Recognition of an acyl carrier protein by a nanobody

The target, an acyl carrier protein from Hyphomicrobiales, offers a largely helical surface on which acidic side chains lie among nonpolar ones. A binder must cover the nonpolar patches without stripping water from charges it cannot pair.

Target sequence: MTDEDIRRLIAEALRYAAVPHFRDSDVEAAFVAGARDIAVRDLDIDSLASMELCIAIETSTGVSIVPGDLVSIASLGQLVDRVRGG

Starting nanobody: QVQLVETGGGLVQAGGSLRLSCAASGNISRKLAFGWYRQAPGKQRELVAAITRGGRRFYADSVQGRFTISRDNAKNAVYLQMNSLTPEDTAVYFCNARKRREGGPFKMKEYWGQGTQVTVSS

The two are predicted to dock like this:
């Protein structure tokens, strides 16, 4: 699975979790293309969205990530690394 | 096509307990992640609890310590044990199942039950 594949997976998981300000944004397109990293704090993920995101990632990839782990993941690029390593 | 059927809802006094069950059609529960959602009148549907294929459990803050989700893959079933119920738990409870979609665009397949009413009286 390429890094581009993983970026698309994460973007779909963010869409599924209904993370605000991400869907259909210039930021989404730039992230998927690999042109931009995104700080997790800039996504305004609440506790329900963080659970939905973790469930979506595990369901789609098999990589186990819990909401507590998202606190320690500073950017979507780091999340890509976690999914790749898993 | 996966069908989900909820049972176990009803009327219960505050402080009481109920156990909800959700039976999935077919013998594919090992491939599914399950969740329980609830919707009270005039409110948006919210996630209450979820359990992954590997057995990892998630709970909304409002039910942590009172509710327990579990699964029985041999019976294609998922359960929600609800203890210490309050009137604020009154809602229609929905079973949800998700699986990875293979061979197509990267998306999950998602399935919903019809819901079961839980009413907690004071």
């Amino acid at each position: 699975m390429t890094d581009e594949d993983i970026r698309r997976l994460i973007a779909e998981a963010l869409r599924y979790a209904a993370v605000p300000h991400f869907r259909d944004s210039d930021v989404e397109a730039a992230f998927v293309a690999g042109a931009r990293d995104i700080a997790v704090r800039d996504l305004d993920i609440d506790s329900l969205a963080s659970m939905e995101l973790c469930i979506a990632i595990e369901t789609s990839t098999g990589v186990s990530i819990v909401p507590g782990d998202l606190v320690s993941i500073a950017s979507l690029g780091q999340l890509v690394d976690r999914v790749r390593g898993g | 096509q996966v069908q989900l059927v909820e049972t176990g809802g009803g009327l219960v006094q505050a402080g009481g307990s109920l156990r909800l069950s959700c039976a999935a059609s077919g013998n594919i529960s090992r491939k599914l992640a399950f969740g329980w959602y609830r919707q009270a009148p005039g409110k948006q549907r919210e996630l209450v609890a979820a359990i992954t294929r590997g057995g990892r459990r998630f709970y909304a803050d409002s039910v942590q310590g009172r509710f327990t989700i579990s699964r029985d893959n041999a019976k294609n079933a998922v359960y929600l044990q609800m203890n210490s119920l309050t009137p604020e738990d009154t809602a229609v409870y929905f079973c949800n199942a998700r699986k990875r979609r293979e061979g197509g665009p990267f998306k999950m397949k998602e399935y919903w039950g019809q819901g079961t009413q839980v009413t907690v009286s004071s």

All structures and binding changes described here are computed predictions, not laboratory measurements. Residues are numbered sequentially along each chain, not by an antibody convention. Each step alters the incumbent, the best design so far, and is compared with it.

Step 1. Phe106Asn replaces a CDR3 ring that rests against target Leu9. Carrying this substitution, the binder is predicted to bind worse than the incumbent. No reliable pose emerges. In this version of the loop, a polar amide is probably a poor neighbour for the leucine.

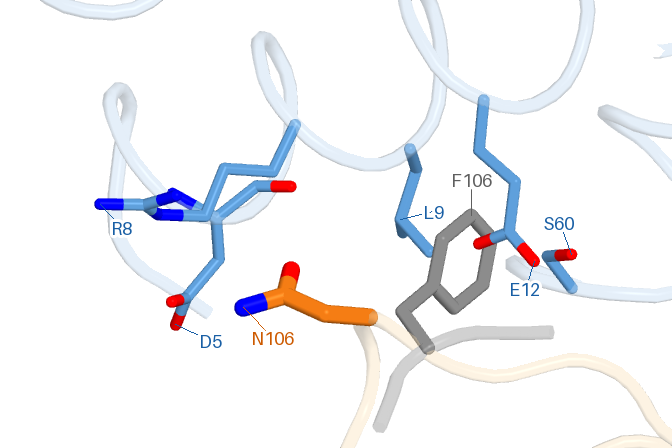
Phe106Asn near target Leu9 and Glu12, with the old side chain gray, the new one orange and target residues blue. Each close-up shows one of several predicted models, with close polar atoms joined by dashes; the text counts only contacts that most of the models share.

Step 2. Tyr59Gly alters a CDR2 residue that grazes target Met51. Arg98Thr removes a CDR3 arginine that forms a salt bridge with target Glu52, hydrogen-bonds to Tyr16 and packs against Ile55. Predicted binding worsens, and the pose is uncertain. Losing the arginine is the likelier cause, although the substitutions are not separated.

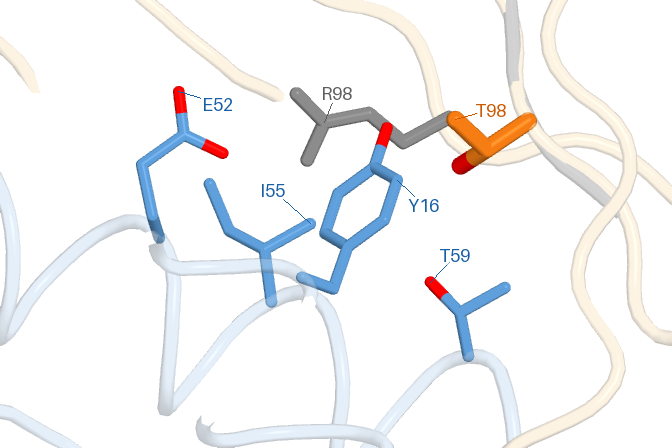
Arg98Thr, laid onto the earlier design's pose, with target Tyr16, Glu52 and Ile55.

Step 3. Arg56His changes a CDR2 residue that pairs with target Glu58, hydrogen-bonds to Ser64 and touches Val66. Glu110Asp shortens a CDR3 acid hydrogen-bonded to target Tyr16. With both, the modelled association seems to hold, and the incumbent stays. The aspartate keeps its bond, the histidine retains only Val66, and binder Met108 loses target Ala56. The polar contacts of Arg56 appear dispensable.

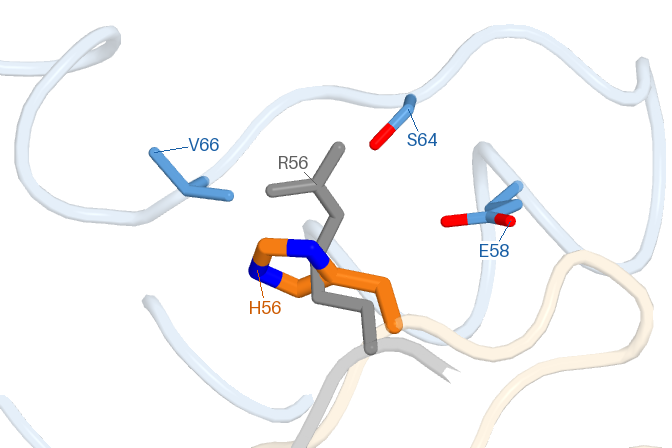
Arg56His with target Glu58, Ser64 and Val66.

Step 4. Phe58Lys replaces a CDR2 ring lying against target Met51, Cys54, Ile55 and Pro67. Tyr59Lys, Phe106Ser and Glu110Asp accompany it, at residues touching target Met51, Leu9 and Tyr16 respectively. The set seems to diminish predicted affinity. The model cannot place the binder reliably, perhaps because polar groups now face two nonpolar patches.

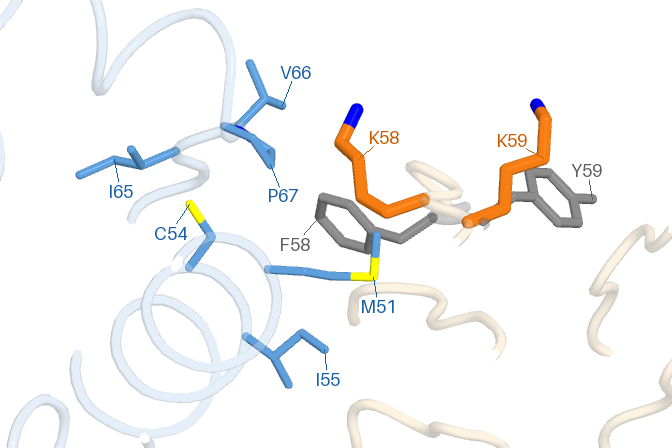
Phe58Lys and Tyr59Lys with target Met51, Cys54, Ile55 and Pro67.

Step 5. Arg100His alters a CDR3 residue hydrogen-bonded to the backbone of target Ser60, and Phe106Trp enlarges the ring on target Leu9. The pair renders the binder less sticky in the model. No dependable pose shows which is responsible, but a larger aromatic group evidently guarantees nothing.

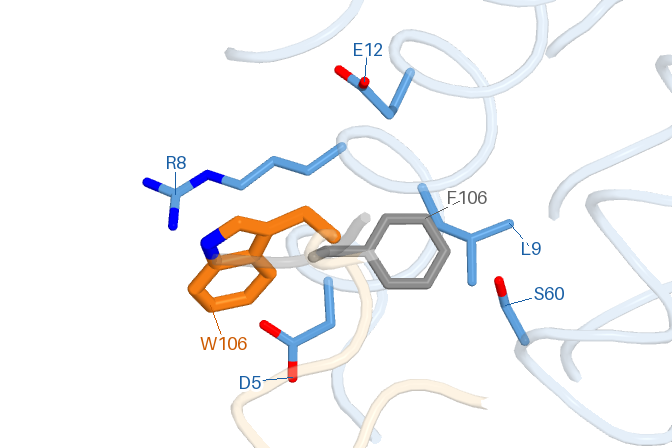
Phe106Trp with target Arg8, Leu9 and Glu12.

Step 6. Thr52Leu replaces a CDR2 hydrogen-bond partner of target Glu58. Phe58Asn, Arg98Gly and Phe106Val join it, at residues contacting the target's Met51 patch, Glu52 and Leu9 respectively. Carrying all four, the binder is expected to bind worse than the incumbent. Its placement is unresolved, and too many contacts change to blame any one.

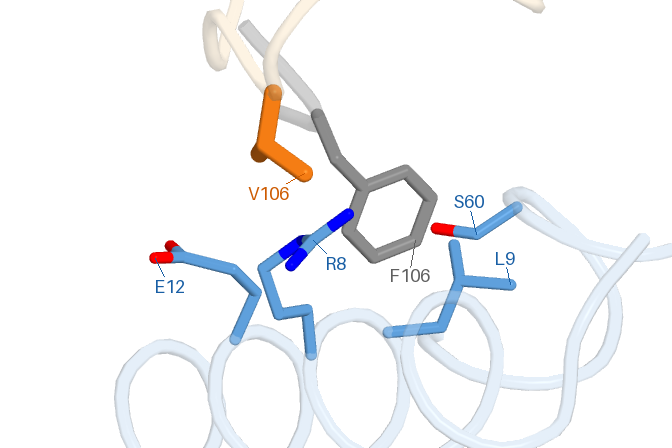
Phe106Val, laid onto the earlier design's pose, with target Leu9 and Glu12.

Step 7. Arg56Tyr changes the residue touching target Glu58, Ser64 and Val66, while Lys99Arg alters a CDR3 residue that skims target Thr59. Computed binding improves, and this variant becomes the incumbent. Tyr56 keeps only Val66, Arg99 remains peripheral, and binder Lys107 gains contact with target Glu12. A small shift in CDR3 may help, but neither substitution can be credited alone.

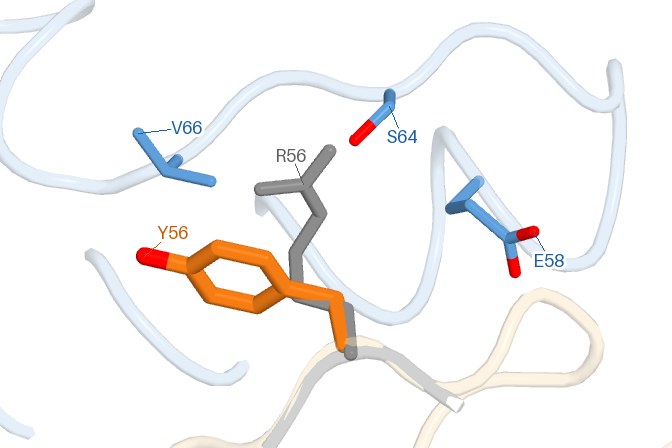
Arg56Tyr with target Glu58, Ser64 and Val66.

Step 8. In CDR2, Arg53Lys and Gly54Ser change residues that respectively bond to the backbone of target Thr59 and brush Glu58. In CDR3, Arg98Pro and Arg100Tyr replace the partners of target Glu52 and Ser60. With these four, the predicted association deteriorates sharply. No credible pose remains. Proline cannot supply the salt bridge and may also distort the base of the loop.

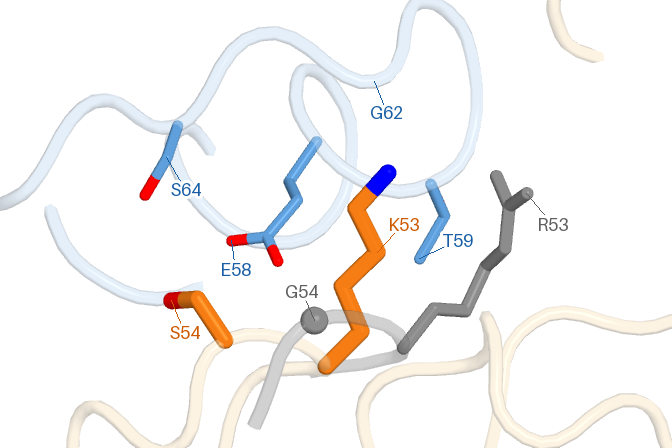
Arg53Lys and Gly54Ser with target Glu58 and Thr59.

Step 9. Phe106Val shrinks a side chain now touching target Met1, Asp5 and Leu9. Met108Val shortens a CDR3 residue spanning target Tyr16, Ala56 and Thr59. Together they seem to diminish modelled affinity greatly, leaving no trustworthy pose. Valine branches close to the backbone, so it may lack reach or constrain the loop.

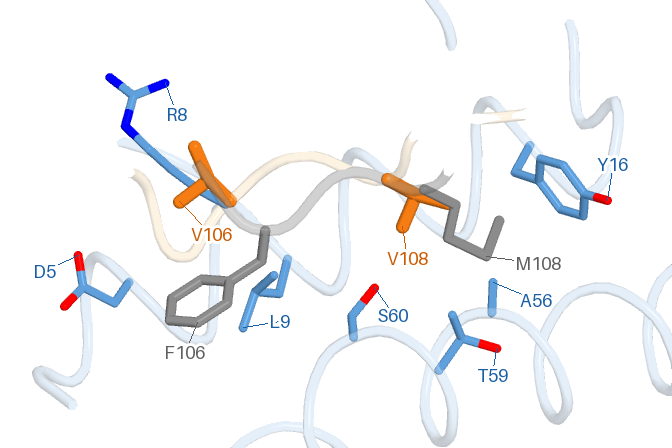
Phe106Val and Met108Val with target Leu9, Tyr16, Ala56 and Thr59.

Step 10. Thr52Leu replaces a residue that now merely packs against target Glu58, and Phe58Leu replaces the ring on target Met51, Cys54, Ile55 and Pro67. The pair makes the binder stickier in the prediction and is carried forward. Leu52 adds contact with target Ile55, while Leu58 gives up only Cys54. Binder Arg53 gains a backbone hydrogen bond to target Glu58, and Phe106 reaches target Arg8, although Lys107 leaves target Glu12. Two leucines plausibly fit this nonpolar stretch better.

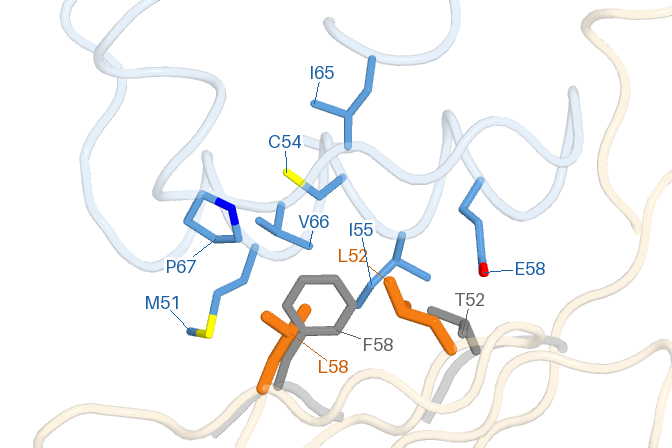
Phe58Leu and Thr52Leu with target Met51, Ile55, Glu58 and Pro67.

Step 11. Tyr56Arg restores the original residue beside target Val66. Arg100Pro, Phe106Gly and Met108Leu alter CDR3 residues that contact, respectively, target Ser60, Arg8 and Leu9, and the Tyr16, Ala56 and Thr59 patch. Carrying these, the binder is predicted to bind far better and becomes the incumbent. Pro100 meets target Thr59, Leu108 keeps Ala56 and Thr59, and Arg56 keeps Val66. Gly106 makes little contact, but binder Pro105 now lies against target Asp5 and Arg8. In CDR2, Leu58 trades target Met51 for Val66, and Arg53 loses its bonding to Glu58. Proline's rigidity and glycine's freedom may together reshape CDR3, making the ring at 106 unnecessary, though no substitution is isolated.

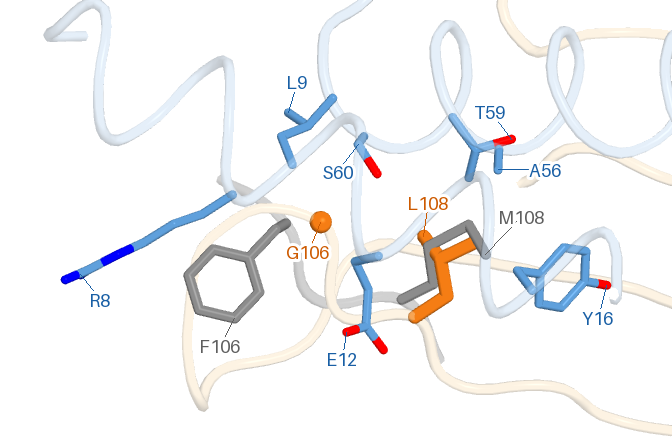
Met108Leu and Phe106Gly with target Leu9, Tyr16, Ala56 and Thr59.

Step 12. Arg56Tyr and Tyr59Arg change residues beside target Val66 and Met51. Pro105Ile replaces the proline on target Asp5, Arg8 and Leu9, and Leu108Tyr enlarges the residue on target Ala56 and Thr59. Predicted binding worsens markedly. Tyr108 adds target Tyr16, and binder Leu58 exchanges target Val66 for Met51 and Ile55, but Ile105 scarcely reaches the target. Losing the proline's packing and shape may outweigh those gains.

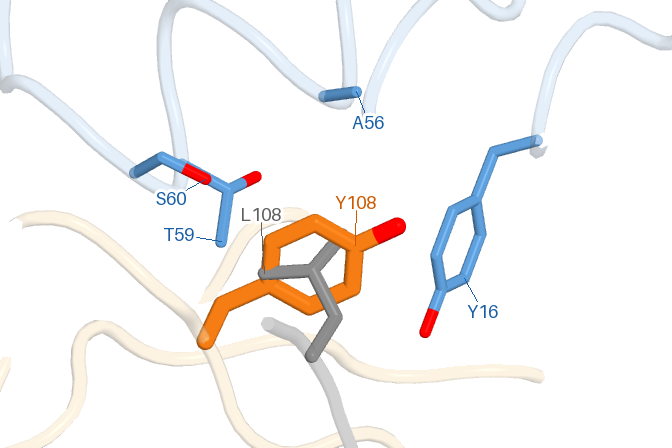
Leu108Tyr with target Tyr16, Ala56 and Thr59.

Step 13. Leu58Phe alone restores the ring where leucine touches target Val66 and Pro67. With it, the computed association seems to deteriorate. Phenylalanine contacts target Met51, Cys54, Ile55 and Pro67, but binder framework Leu47 loses target Glu52. The bulkier ring may displace its neighbours, so wider contact need not mean better fit.

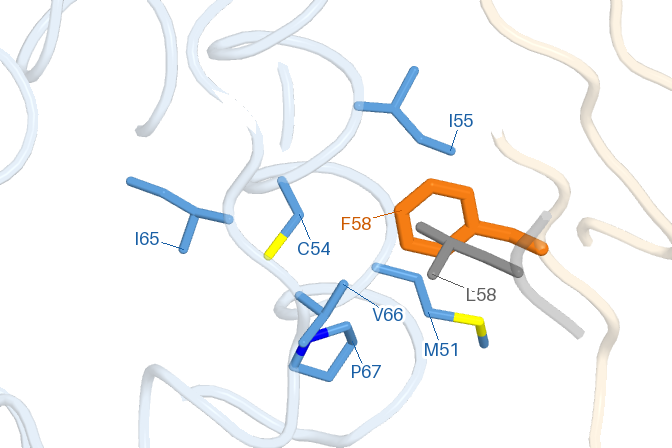
Leu58Phe with target Met51, Ile55, Val66 and Pro67.

Step 14. Glu110Trp replaces an acid that by now only grazes target Tyr16. The substitution seems to enhance predicted affinity and is retained. Trp110 packs against the tyrosine. The gain probably reflects aromatic contact, perhaps helped by removing a negative charge near an acidic target.

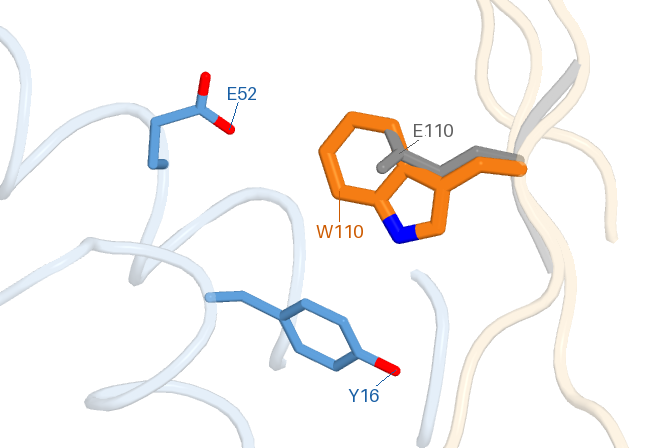
Glu110Trp with target Tyr16 and Glu52.

Step 15. Arg98Phe removes the arginine that pairs with target Glu52 and touches Ile55. Leu108Ile alters a residue that covers target Tyr16, Ala56 and Thr59 and forms a backbone hydrogen bond with Tyr16. The pair leaves the binder much less sticky in the model, with no settled pose. An unpaired glutamate is a plausible cause, although isoleucine's early branching may also contribute.

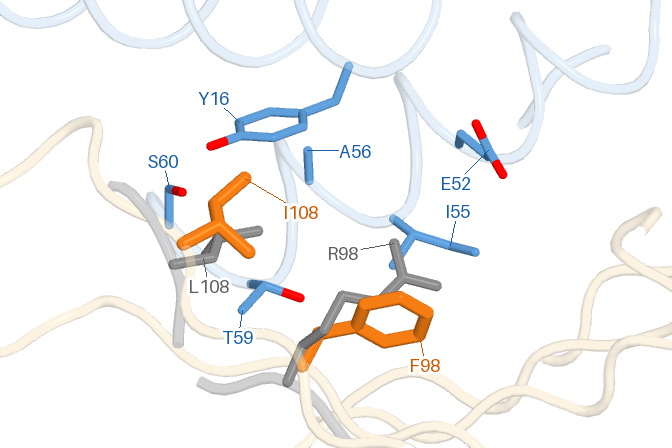
Leu108Ile and Arg98Phe with target Tyr16, Glu52, Ile55 and Thr59.

Step 16. Pro100Thr replaces the proline resting on target Thr59. Carrying it, the binder is expected to bind far worse than the incumbent. No reliable pose is found. So small a contact hardly explains the loss, which suggests that proline holds this version of CDR3 in shape.

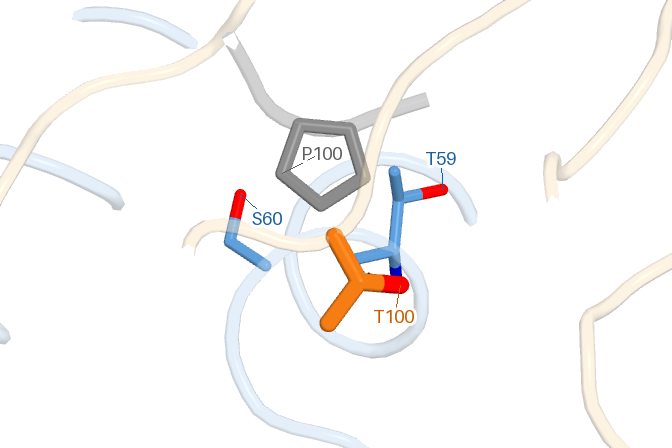
Pro100Thr with target Thr59 and Ser60.

Step 17. Ala50Leu enlarges a CDR2 residue in contact with target Ile55. Modelled binding worsens severely, and the binder's placement becomes uncertain. The space beside the isoleucine probably admits a methyl group but not a leucine.

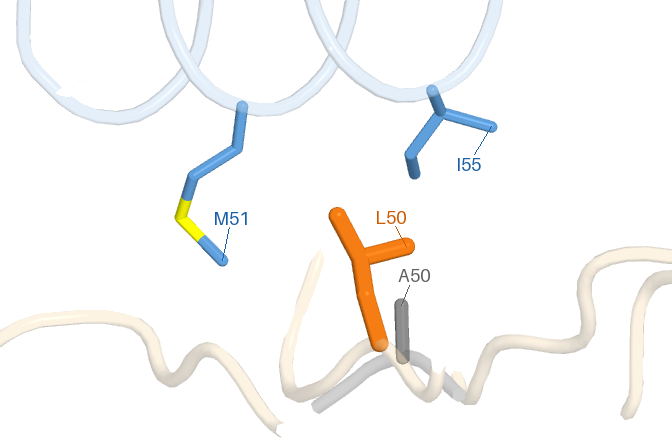
Ala50Leu with target Met51 and Ile55.

The best design is that of step 14, with a confidently modelled interface and predicted binding far better than at the start. It carries Thr52Leu, Phe58Leu, Lys99Arg, Arg100Pro, Phe106Gly, Met108Leu and Glu110Trp.

Final nanobody: QVQLVETGGGLVQAGGSLRLSCAASGNISRKLAFGWYRQAPGKQRELVAAILRGGRRLYADSVQGRFTISRDNAKNAVYLQMNSLTPEDTAVYFCNARRPREGGPGKLKWYWGQGTQVTVSS

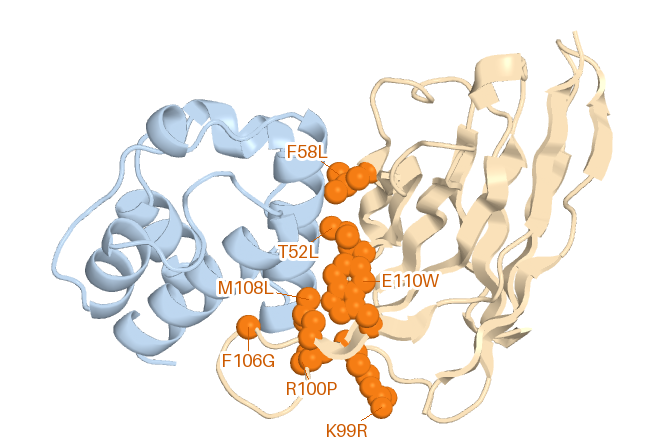
The final complex, with the target pale blue, the binder pale orange and side chains that differ from the start as orange spheres.

The predictions favor a closely fitted nonpolar surface around a polar anchor. Target Glu52 is met by binder Arg98 and a hydrogen bond from framework Tyr37. Every variant lacking that arginine fares worse, although each carries other substitutions too. Target Ile55 suits a small residue at binder position 50 beside leucine at 52, and target Val66 and Pro67 suit leucine at 58. Target Tyr16 is best served by tryptophan at binder position 110, with Leu108 extending the cover to target Ala56 and Thr59. In CDR3, the favored combination is Pro100, Pro105 and Gly106, with Pro105 on target Asp5, Arg8 and Leu9, and Lys107 paired with target Glu12. Binder position 56 tolerates several side chains that reach target Val66. The predictions argue against added bulk at binder position 50, a return to phenylalanine at 58 and loss of the proline at 100, and less directly against valine or isoleucine at 108.